The target is a putative URI-domain endonuclease from Bacteroidota; the sequence may represent just one domain.

Target sequence: MFRPHYIYILRSQQDGTYYKGYTENYLRRLAEHNNGKSEFTSGKIPWELIYVEELPDIRSALIREKKLKKCKKEYFEWLVLQSSNVLNGNS

Starting nanobody (VHH) sequence: QVQLQESGGGLVQAGGSLRLSCAASGTLFYILTMGWYRQAPGKEREFVATIQSIGLAKYADSVKGRFTISRDNAKNTVYLQMNSLKPEDTAVYYCAVRVIGPGARPGGFDYWGQGTQVTVSS

Co-folded model of the target and the binder:
């Protein structure tokens, strides 16, 4: 029935590297990264979740993820402040 | 740049409670992690508790079960509820934050408050 589609951004506590990904469950995915279950992120644990955006379907989410992978860190510094960031919610 | 203002310290008898607050203000920034550290006279600053923007908290073993950290993201404020206070909890308590934005550094806390004194008498 309902399947959430999230794109997310992590920031490494080791060196400030950003990682961008897609998931249906961002809390579980964060834990997987911090448990070393991803080749690209295991070398820079621990990670912090800084941005989550919900998209209406998987195609939109994958397009958004691809765009995020081409962006520079200055864009992410602005992006985390935006209302699209699920982590900024009040309710 | 971020400014941190602690409040809620004071003198309390052993077994009592205090609630510390720390409000963050400043220009464009996103606060990832907020925390509390403390420093007793003649000792190094030590970790007390941290809380991530997603609500995941960590505690020093010496305060587990007695202290609770929480945050209000809308107000950029972190709280430390301190119950069952002991004389060894006497220290200056410092608020700290890790941010995204200019001036951020990897691995550590970027901004620190001036501290608030907590004194627990026997």
């Amino acid at each position: 029935m309902f399947r959430p589609h999230y794109i997310y951004i992590l920031r490494s506590q080791q060196d400030g590297t950003y990682y961008k990904g897609y998931t249906e469950n961002y809390l579980r995915r964060l834990a997987e990264h911090n448990n070393g279950k991803s080749e690209f992120t295991s070398g820079k644990i621990p990670w912090e979740l800084i941005y989550v955006e919900e998209l209406p379907d998987i195609r939109s989410a994958l397009i958004r993820e691809k765009k995020l992978k081409k962006c520079k860190k200055e864009y992410f510094e602005w992006l985390v402040l935006q209302s699209s960031n699920v982590l900024n919610g009040n309710s | 740049q971020v400014q941190l203002q602690e409040s809620g310290g004071g003198l309390v008898q052993a077994g009592g409670s205090l609630r510390l607050s720390c409000a963050a203000s400043g220009t464009l920034f996103y606060i990832l992690t907020m925390g509390w550290y403390r420093q007793a006279p003649g000792k190094e600053r030590e970790f007390v508790a941290t809380i991530q923007s997603i609500g995941l908290a960590k505690y020093a073993d010496s305060v587990k079960g007695r202290f609770t950290i929480s945050r209000d993201n809308a107000k950029n404020t972190v709280y430390l509820q301190m119950n069952s206070l002991k004389p060894e909890d006497t220290a200056v308590y410092y608020c700290a934050v890790r941010v995204i934005g200019p001036g951020a550094r990897p691995g550590g806390f970027d901004y620190w408050g001036q501290g608030t004194q907590v004194t627990v008498s026997s």

The target's site combines hydrophobic helix residues, including Val80, Leu81 and Leu87, with strands bearing Arg11, Glu48 and Ile50 and a loop around Gln13. Numbering is sequential along each chain rather than by an antibody scheme. All structures and effects on binding here are computed predictions, not measurements.

Problem: Binder Val99, in CDR3, grazes target Arg11. What does Val99→Asp do?

Solution: Predicted binding is reduced, and the variant cannot be placed reliably. Aspartate could in principle pair with arginine, but this position may prefer an uncharged side chain.

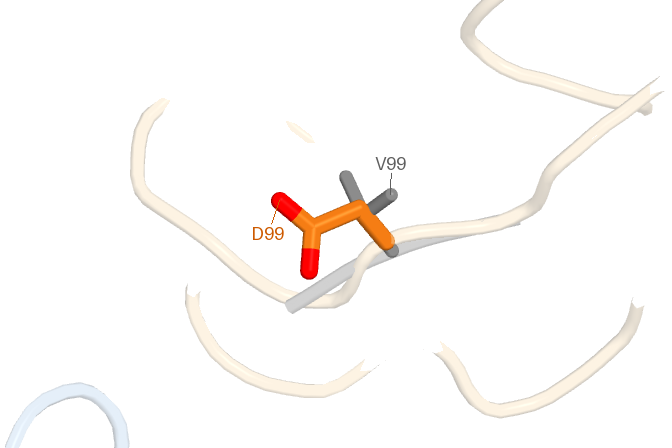
Val99→Asp overlaid on the earlier pose, with the old side chain gray and the new orange; target residues, blue in close-ups, are too distant to draw. Only one of the repeated predictions is pictured each time, with dashes for its possible hydrogen bonds; the text goes by what most predictions agree on, which may be fewer bonds.

Problem: How does Val99→Phe fare at the same position?

Solution: It outperforms the start in silico and is carried forward. Phe99 still only grazes target Arg11, while binder Tyr30 and Thr33 gain contacts, Arg98 loses a salt bridge and Gly107 a backbone hydrogen bond. The benefit may be indirect, through loop positioning.

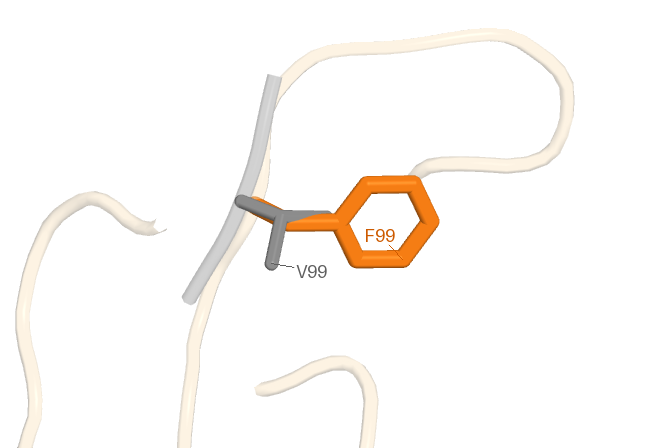
Val99→Phe, with no target residue near enough to draw.

Problem: Binder Thr33, in CDR1, hydrogen-bonds to target Gln13 and Glu48. What follows from Thr33→Leu?

Solution: Predicted binding is essentially unchanged, and threonine stays. Leucine loses those bonds, but binder Arg98 regains its salt bridge to target Glu48, perhaps compensating.

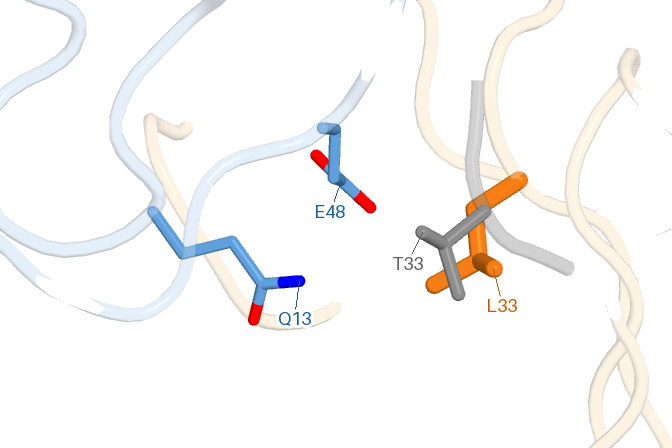
Thr33→Leu beside target Gln13 and Glu48.

Problem: Binder Ser53, in CDR2, hydrogen-bonds through its backbone to target Glu48. How does Ser53→Lys compare?

Solution: Predicted binding is improved, making this the best design so far. Lysine only brushes target Glu48 and Asn88, so the gain may come from binder Tyr30's new hydrogen bonds to target Asn85 and Asn88.

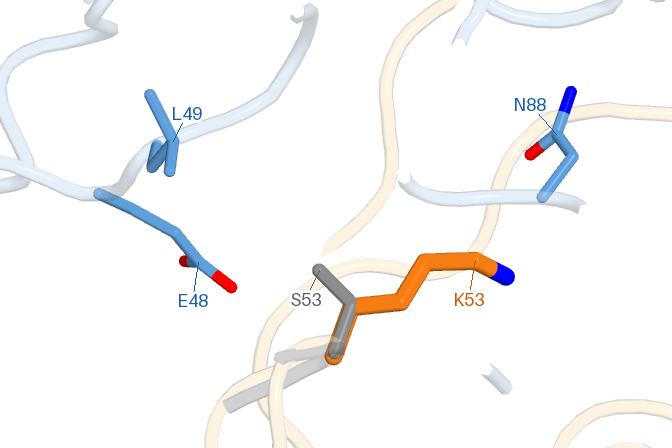
Ser53→Lys with target Glu48, Leu49 and Asn88.

Problem: Binder Pro106, in CDR3, rests against target Asp15 and shares a backbone hydrogen bond with Gly16. What about Pro106→Thr?

Solution: The variant is a poorer predicted binder, so proline stays. Both contacts persist and do not explain the result; proline's rigidity may help shape the loop.

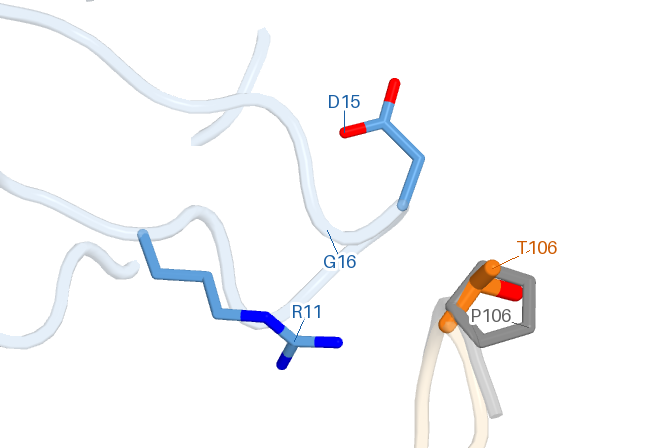
Pro106→Thr with target Arg11, Asp15 and Gly16.

Problem: Binder Tyr30, in CDR1, lies against target Val80 and Leu81 and hydrogen-bonds to Asn85 and Asn88. What does Tyr30→Asn do?

Solution: The modelled interface deteriorates. Of those partners, asparagine keeps only Leu81, and is probably too small and polar to cover the hydrophobic patch.

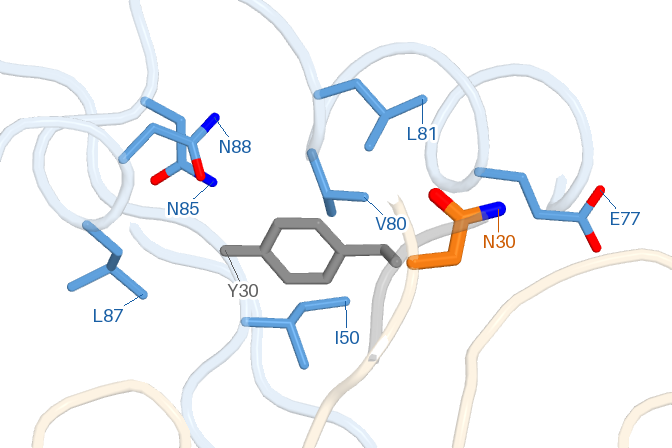
Tyr30→Asn near target Val80, Leu81, Asn85 and Asn88.

Problem: Binder Leu32, in CDR1, contacts target Glu48 and Ile50, while binder Ile54, in CDR2, meets target Leu87. How does Leu32→Lys + Ile54→Leu fare?

Solution: Predicted binding is greatly reduced, and no dependable pose emerges. A charge beside hydrophobic Ile50 may be costly, though this variant cannot separate the two substitutions.

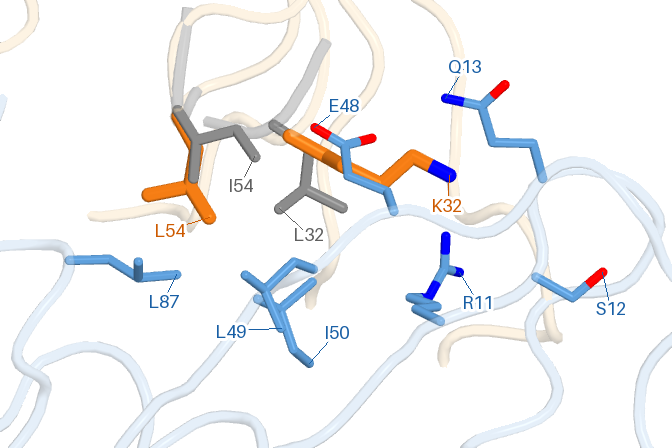
Leu32→Lys + Ile54→Leu overlaid on the earlier pose, with target Arg11, Glu48, Ile50 and Leu87.

Problem: Binder Leu32 has those same contacts, and binder Arg98, in CDR3, leans on target Gln13. What follows from Leu32→Arg + Arg98→Tyr?

Solution: The variant badly underperforms in silico, and its placement is uncertain. Positive charge at position 32 is again a suspect, but losing Arg98 could also matter.

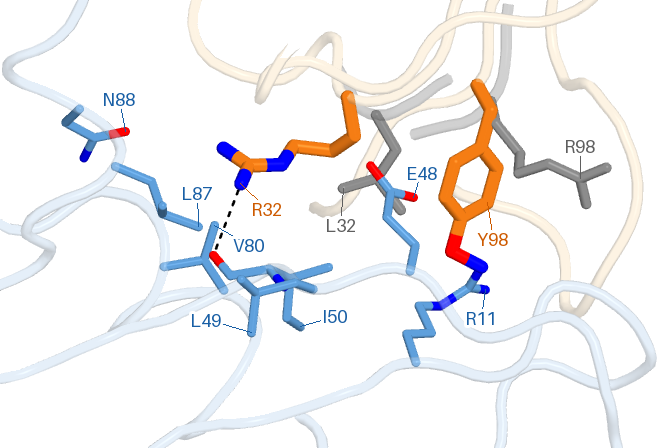
Leu32→Arg + Arg98→Tyr near target Arg11, Glu48 and Ile50.

Problem: Binder Tyr30 still spans target Val80, Leu81, Asn85 and Asn88. How does Tyr30→Ser compare?

Solution: Predicted binding is reduced, and tyrosine stays. Serine scarcely reaches Val80 and Leu81 and makes neither hydrogen bond, suggesting that a hydroxyl alone cannot replace the large side chain.

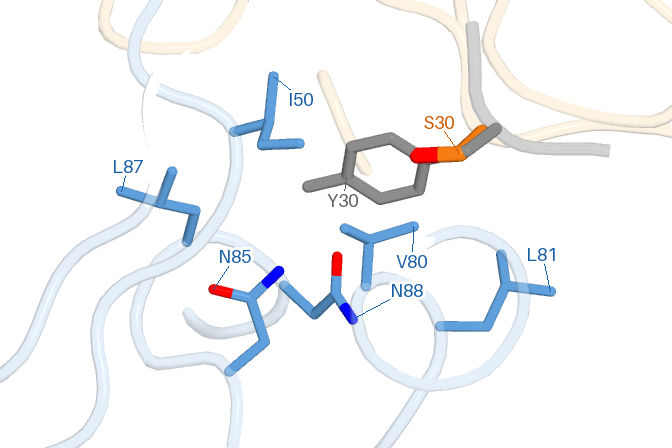
Tyr30→Ser near target Val80, Leu81, Asn85 and Asn88.

Problem: Binder Gly101, in CDR3, lightly touches target Glu77. What does Gly101→Tyr do?

Solution: It gives a far poorer predicted binder, with no trustworthy pose. The loop may need glycine's small size or backbone freedom.

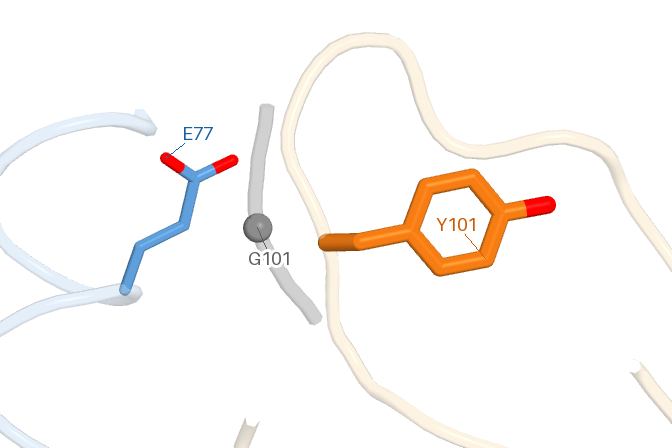
Gly101→Tyr beside target Glu77.

Problem: Binder Leu32 sits against target Glu48 and Ile50. What happens with Leu32→Lys alone?

Solution: Predicted binding is sharply reduced, and the complex cannot be modelled confidently. Lysine is thus damaging even without Ile54→Leu, probably because nearby Glu48 cannot offset the cost of burying its charge.

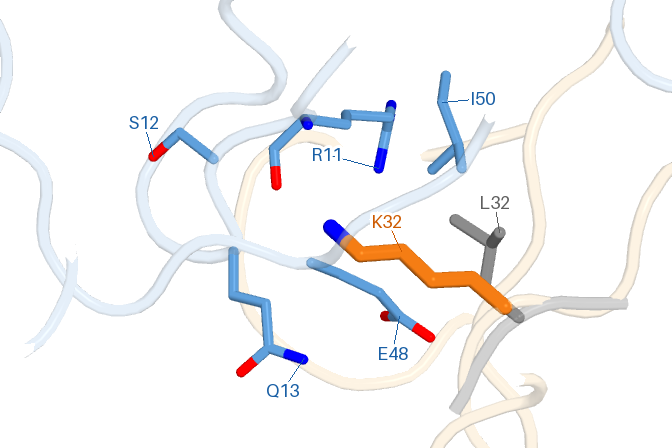
Leu32→Lys overlaid on the earlier pose, with target Arg11, Glu48 and Ile50.

Problem: Binder Lys53 brushes target Glu48 and Asn88. How does Lys53→Thr fare?

Solution: It underperforms in silico, so lysine stays. Threonine skims target Glu48 and Leu87, and binder Tyr30 loses its bond to target Asn85, consistent with lysine supporting neighboring contacts.

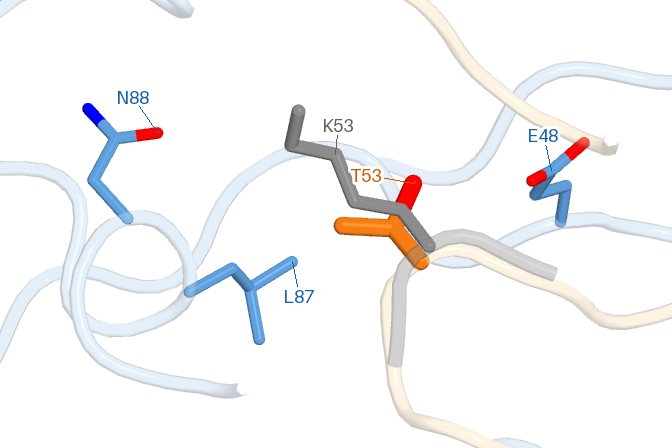
Lys53→Thr with target Glu48, Leu87 and Asn88.

Problem: Binder Gln52, in CDR2, contacts target Glu48, and binder Arg98 contacts target Gln13. What about Gln52→Ile + Arg98→Lys?

Solution: The variant is a much poorer predicted binder and lacks a reliable pose. The hydrogen-bonding group of either original side chain may matter, but neither substitution is isolated.

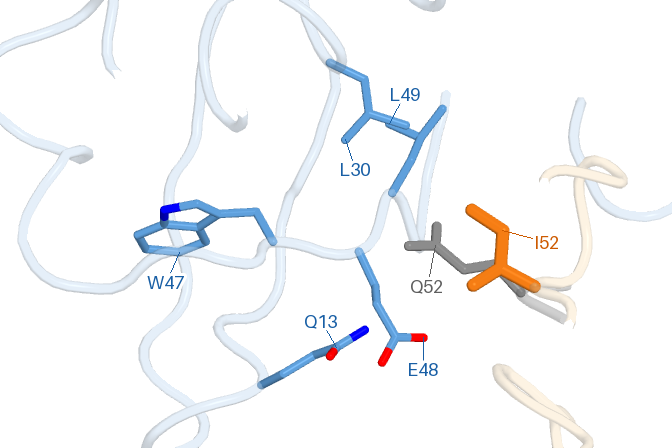
Gln52→Ile near target Trp47, Glu48 and Leu49.

Problem: Binder Gly101 lies just within reach of target Glu77. What does Gly101→Arg do?

Solution: The modelled interface deteriorates markedly. Arginine forms no salt bridge with Glu77, and although other CDR3 residues gain contacts, binder Tyr30 and Thr33 lose hydrogen bonds. As with tyrosine, bulk here may distort the fit.

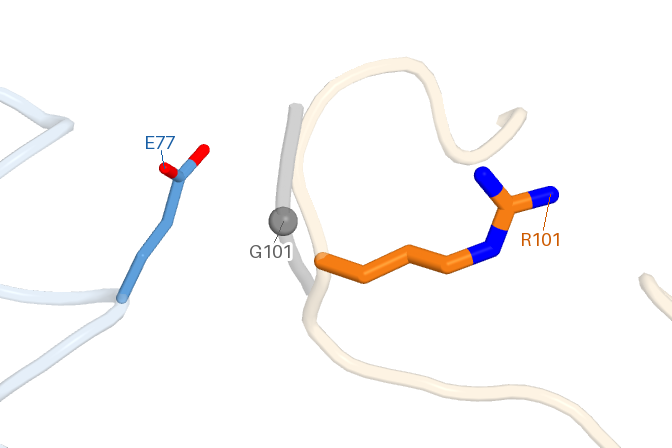
Gly101→Arg beside target Glu77.

Problem: Binder Tyr30 engages target Val80, Leu81, Asn85 and Asn88, and binder Leu32 meets target Glu48 and Ile50. How does Tyr30→Phe + Leu32→Pro compare?

Solution: The modelled interface improves, and both substitutions are carried forward. Phe30 gives up the hydrogen bonds and settles against target Ile50, Val80 and Leu87, while Pro32 keeps leucine's partners. Binder Gln52 now hydrogen-bonds to the backbone of target Trp47 and Leu49, and binder Lys53 meets target Leu87, though binder Thr33 loses some bonding. Better hydrophobic burial or a stiffer CDR1 may be responsible; neither substitution can be credited alone.

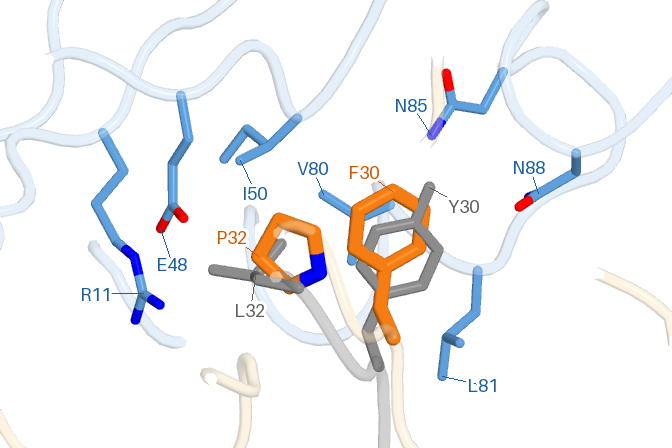
Tyr30→Phe + Leu32→Pro near target Glu48, Ile50, Val80 and Leu81.

Problem: Binder Phe30 now nestles among target Ile50, Val80 and Leu87. What follows from Phe30→Gln?

Solution: Predicted binding is greatly reduced. Glutamine contacts target Val80 and Leu81 and hydrogen-bonds to Asn88, but that apparently cannot replace the ring's hydrophobic packing.

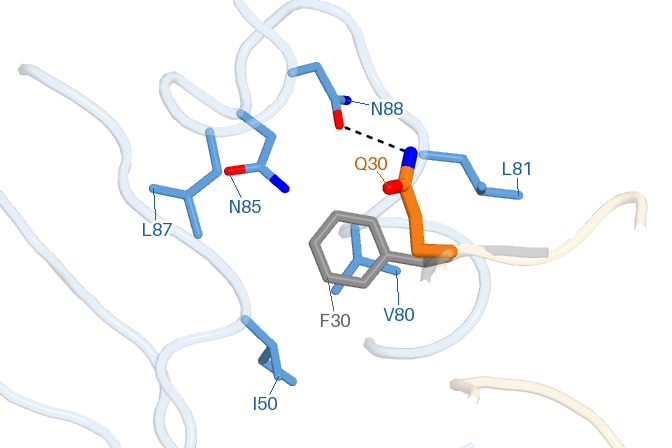
Phe30→Gln near target Ile50, Val80, Leu87 and Asn88.

Problem: Binder Thr33 hydrogen-bonds to target Glu48, and binder Gln52 to the target backbone on either side of it. What does Thr33→Gln + Gln52→Leu do?

Solution: It underperforms by a wide margin in silico, leaving the pose unresolved. Leucine's side chain cannot make Gln52's hydrogen bonds, a plausible cause, though Gln33 may contribute.

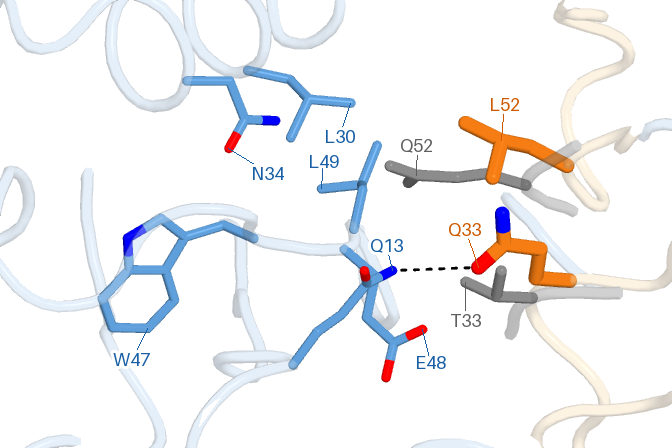
Thr33→Gln + Gln52→Leu near target Gln13, Trp47, Glu48 and Leu49.

Problem: Binder Phe99 now hydrogen-bonds through its backbone to target Arg11. How does Phe99→Tyr fare?

Solution: Predicted binding is about level with the best design so far, which keeps phenylalanine. The backbone bond persists, and the added hydroxyl seems to matter little.

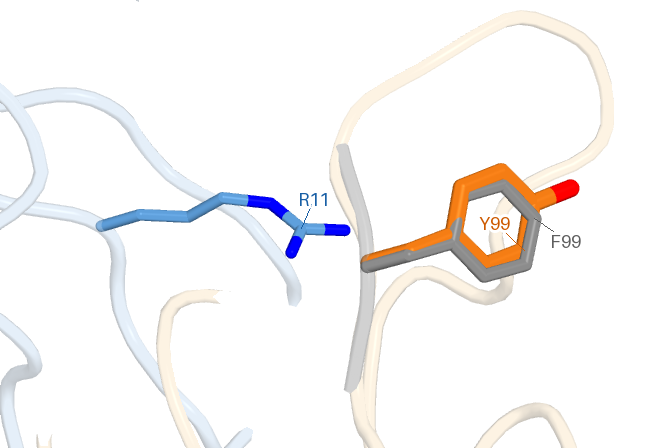
Phe99→Tyr beside target Arg11.

The overall best design carries Tyr30→Phe + Leu32→Pro + Ser53→Lys + Val99→Phe. It is a far better predicted binder than the start, with a confidently modelled interface.

Final sequence: QVQLQESGGGLVQAGGSLRLSCAASGTLFFIPTMGWYRQAPGKEREFVATIQKIGLAKYADSVKGRFTISRDNAKNTVYLQMNSLKPEDTAVYYCAVRFIGPGARPGGFDYWGQGTQVTVSS

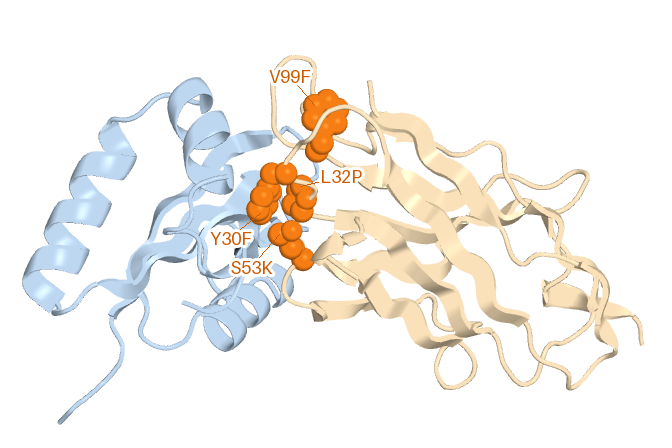
The final complex, with the target pale blue, the binder pale orange and the substituted side chains as orange spheres.

Against this target, the predictions favor hydrophobic packing bordered by hydrogen bonds. An aromatic ring at binder position 30 covers target Ile50, Val80 and Leu87, with a nonpolar residue at binder position 32 alongside; phenylalanine with proline is the best pairing tried. Binder Ile54, Leu56 and Ile100 extend the packing, though none is tested alone. For polar contacts, binder Gln52 reaches the target's strand backbone, while binder Thr33, which appears more replaceable, and Arg98 engage target Glu48.

Elsewhere in the binder, the predictions favor lysine at 53, an aromatic residue at 99, glycine at 101 and proline at 106. They disfavor polar, nonaromatic residues at 30, positive charge at 32, aspartate at 99 and bulk at 101. Hydrophobic replacements at 52 also look risky, although that evidence comes only from paired substitutions.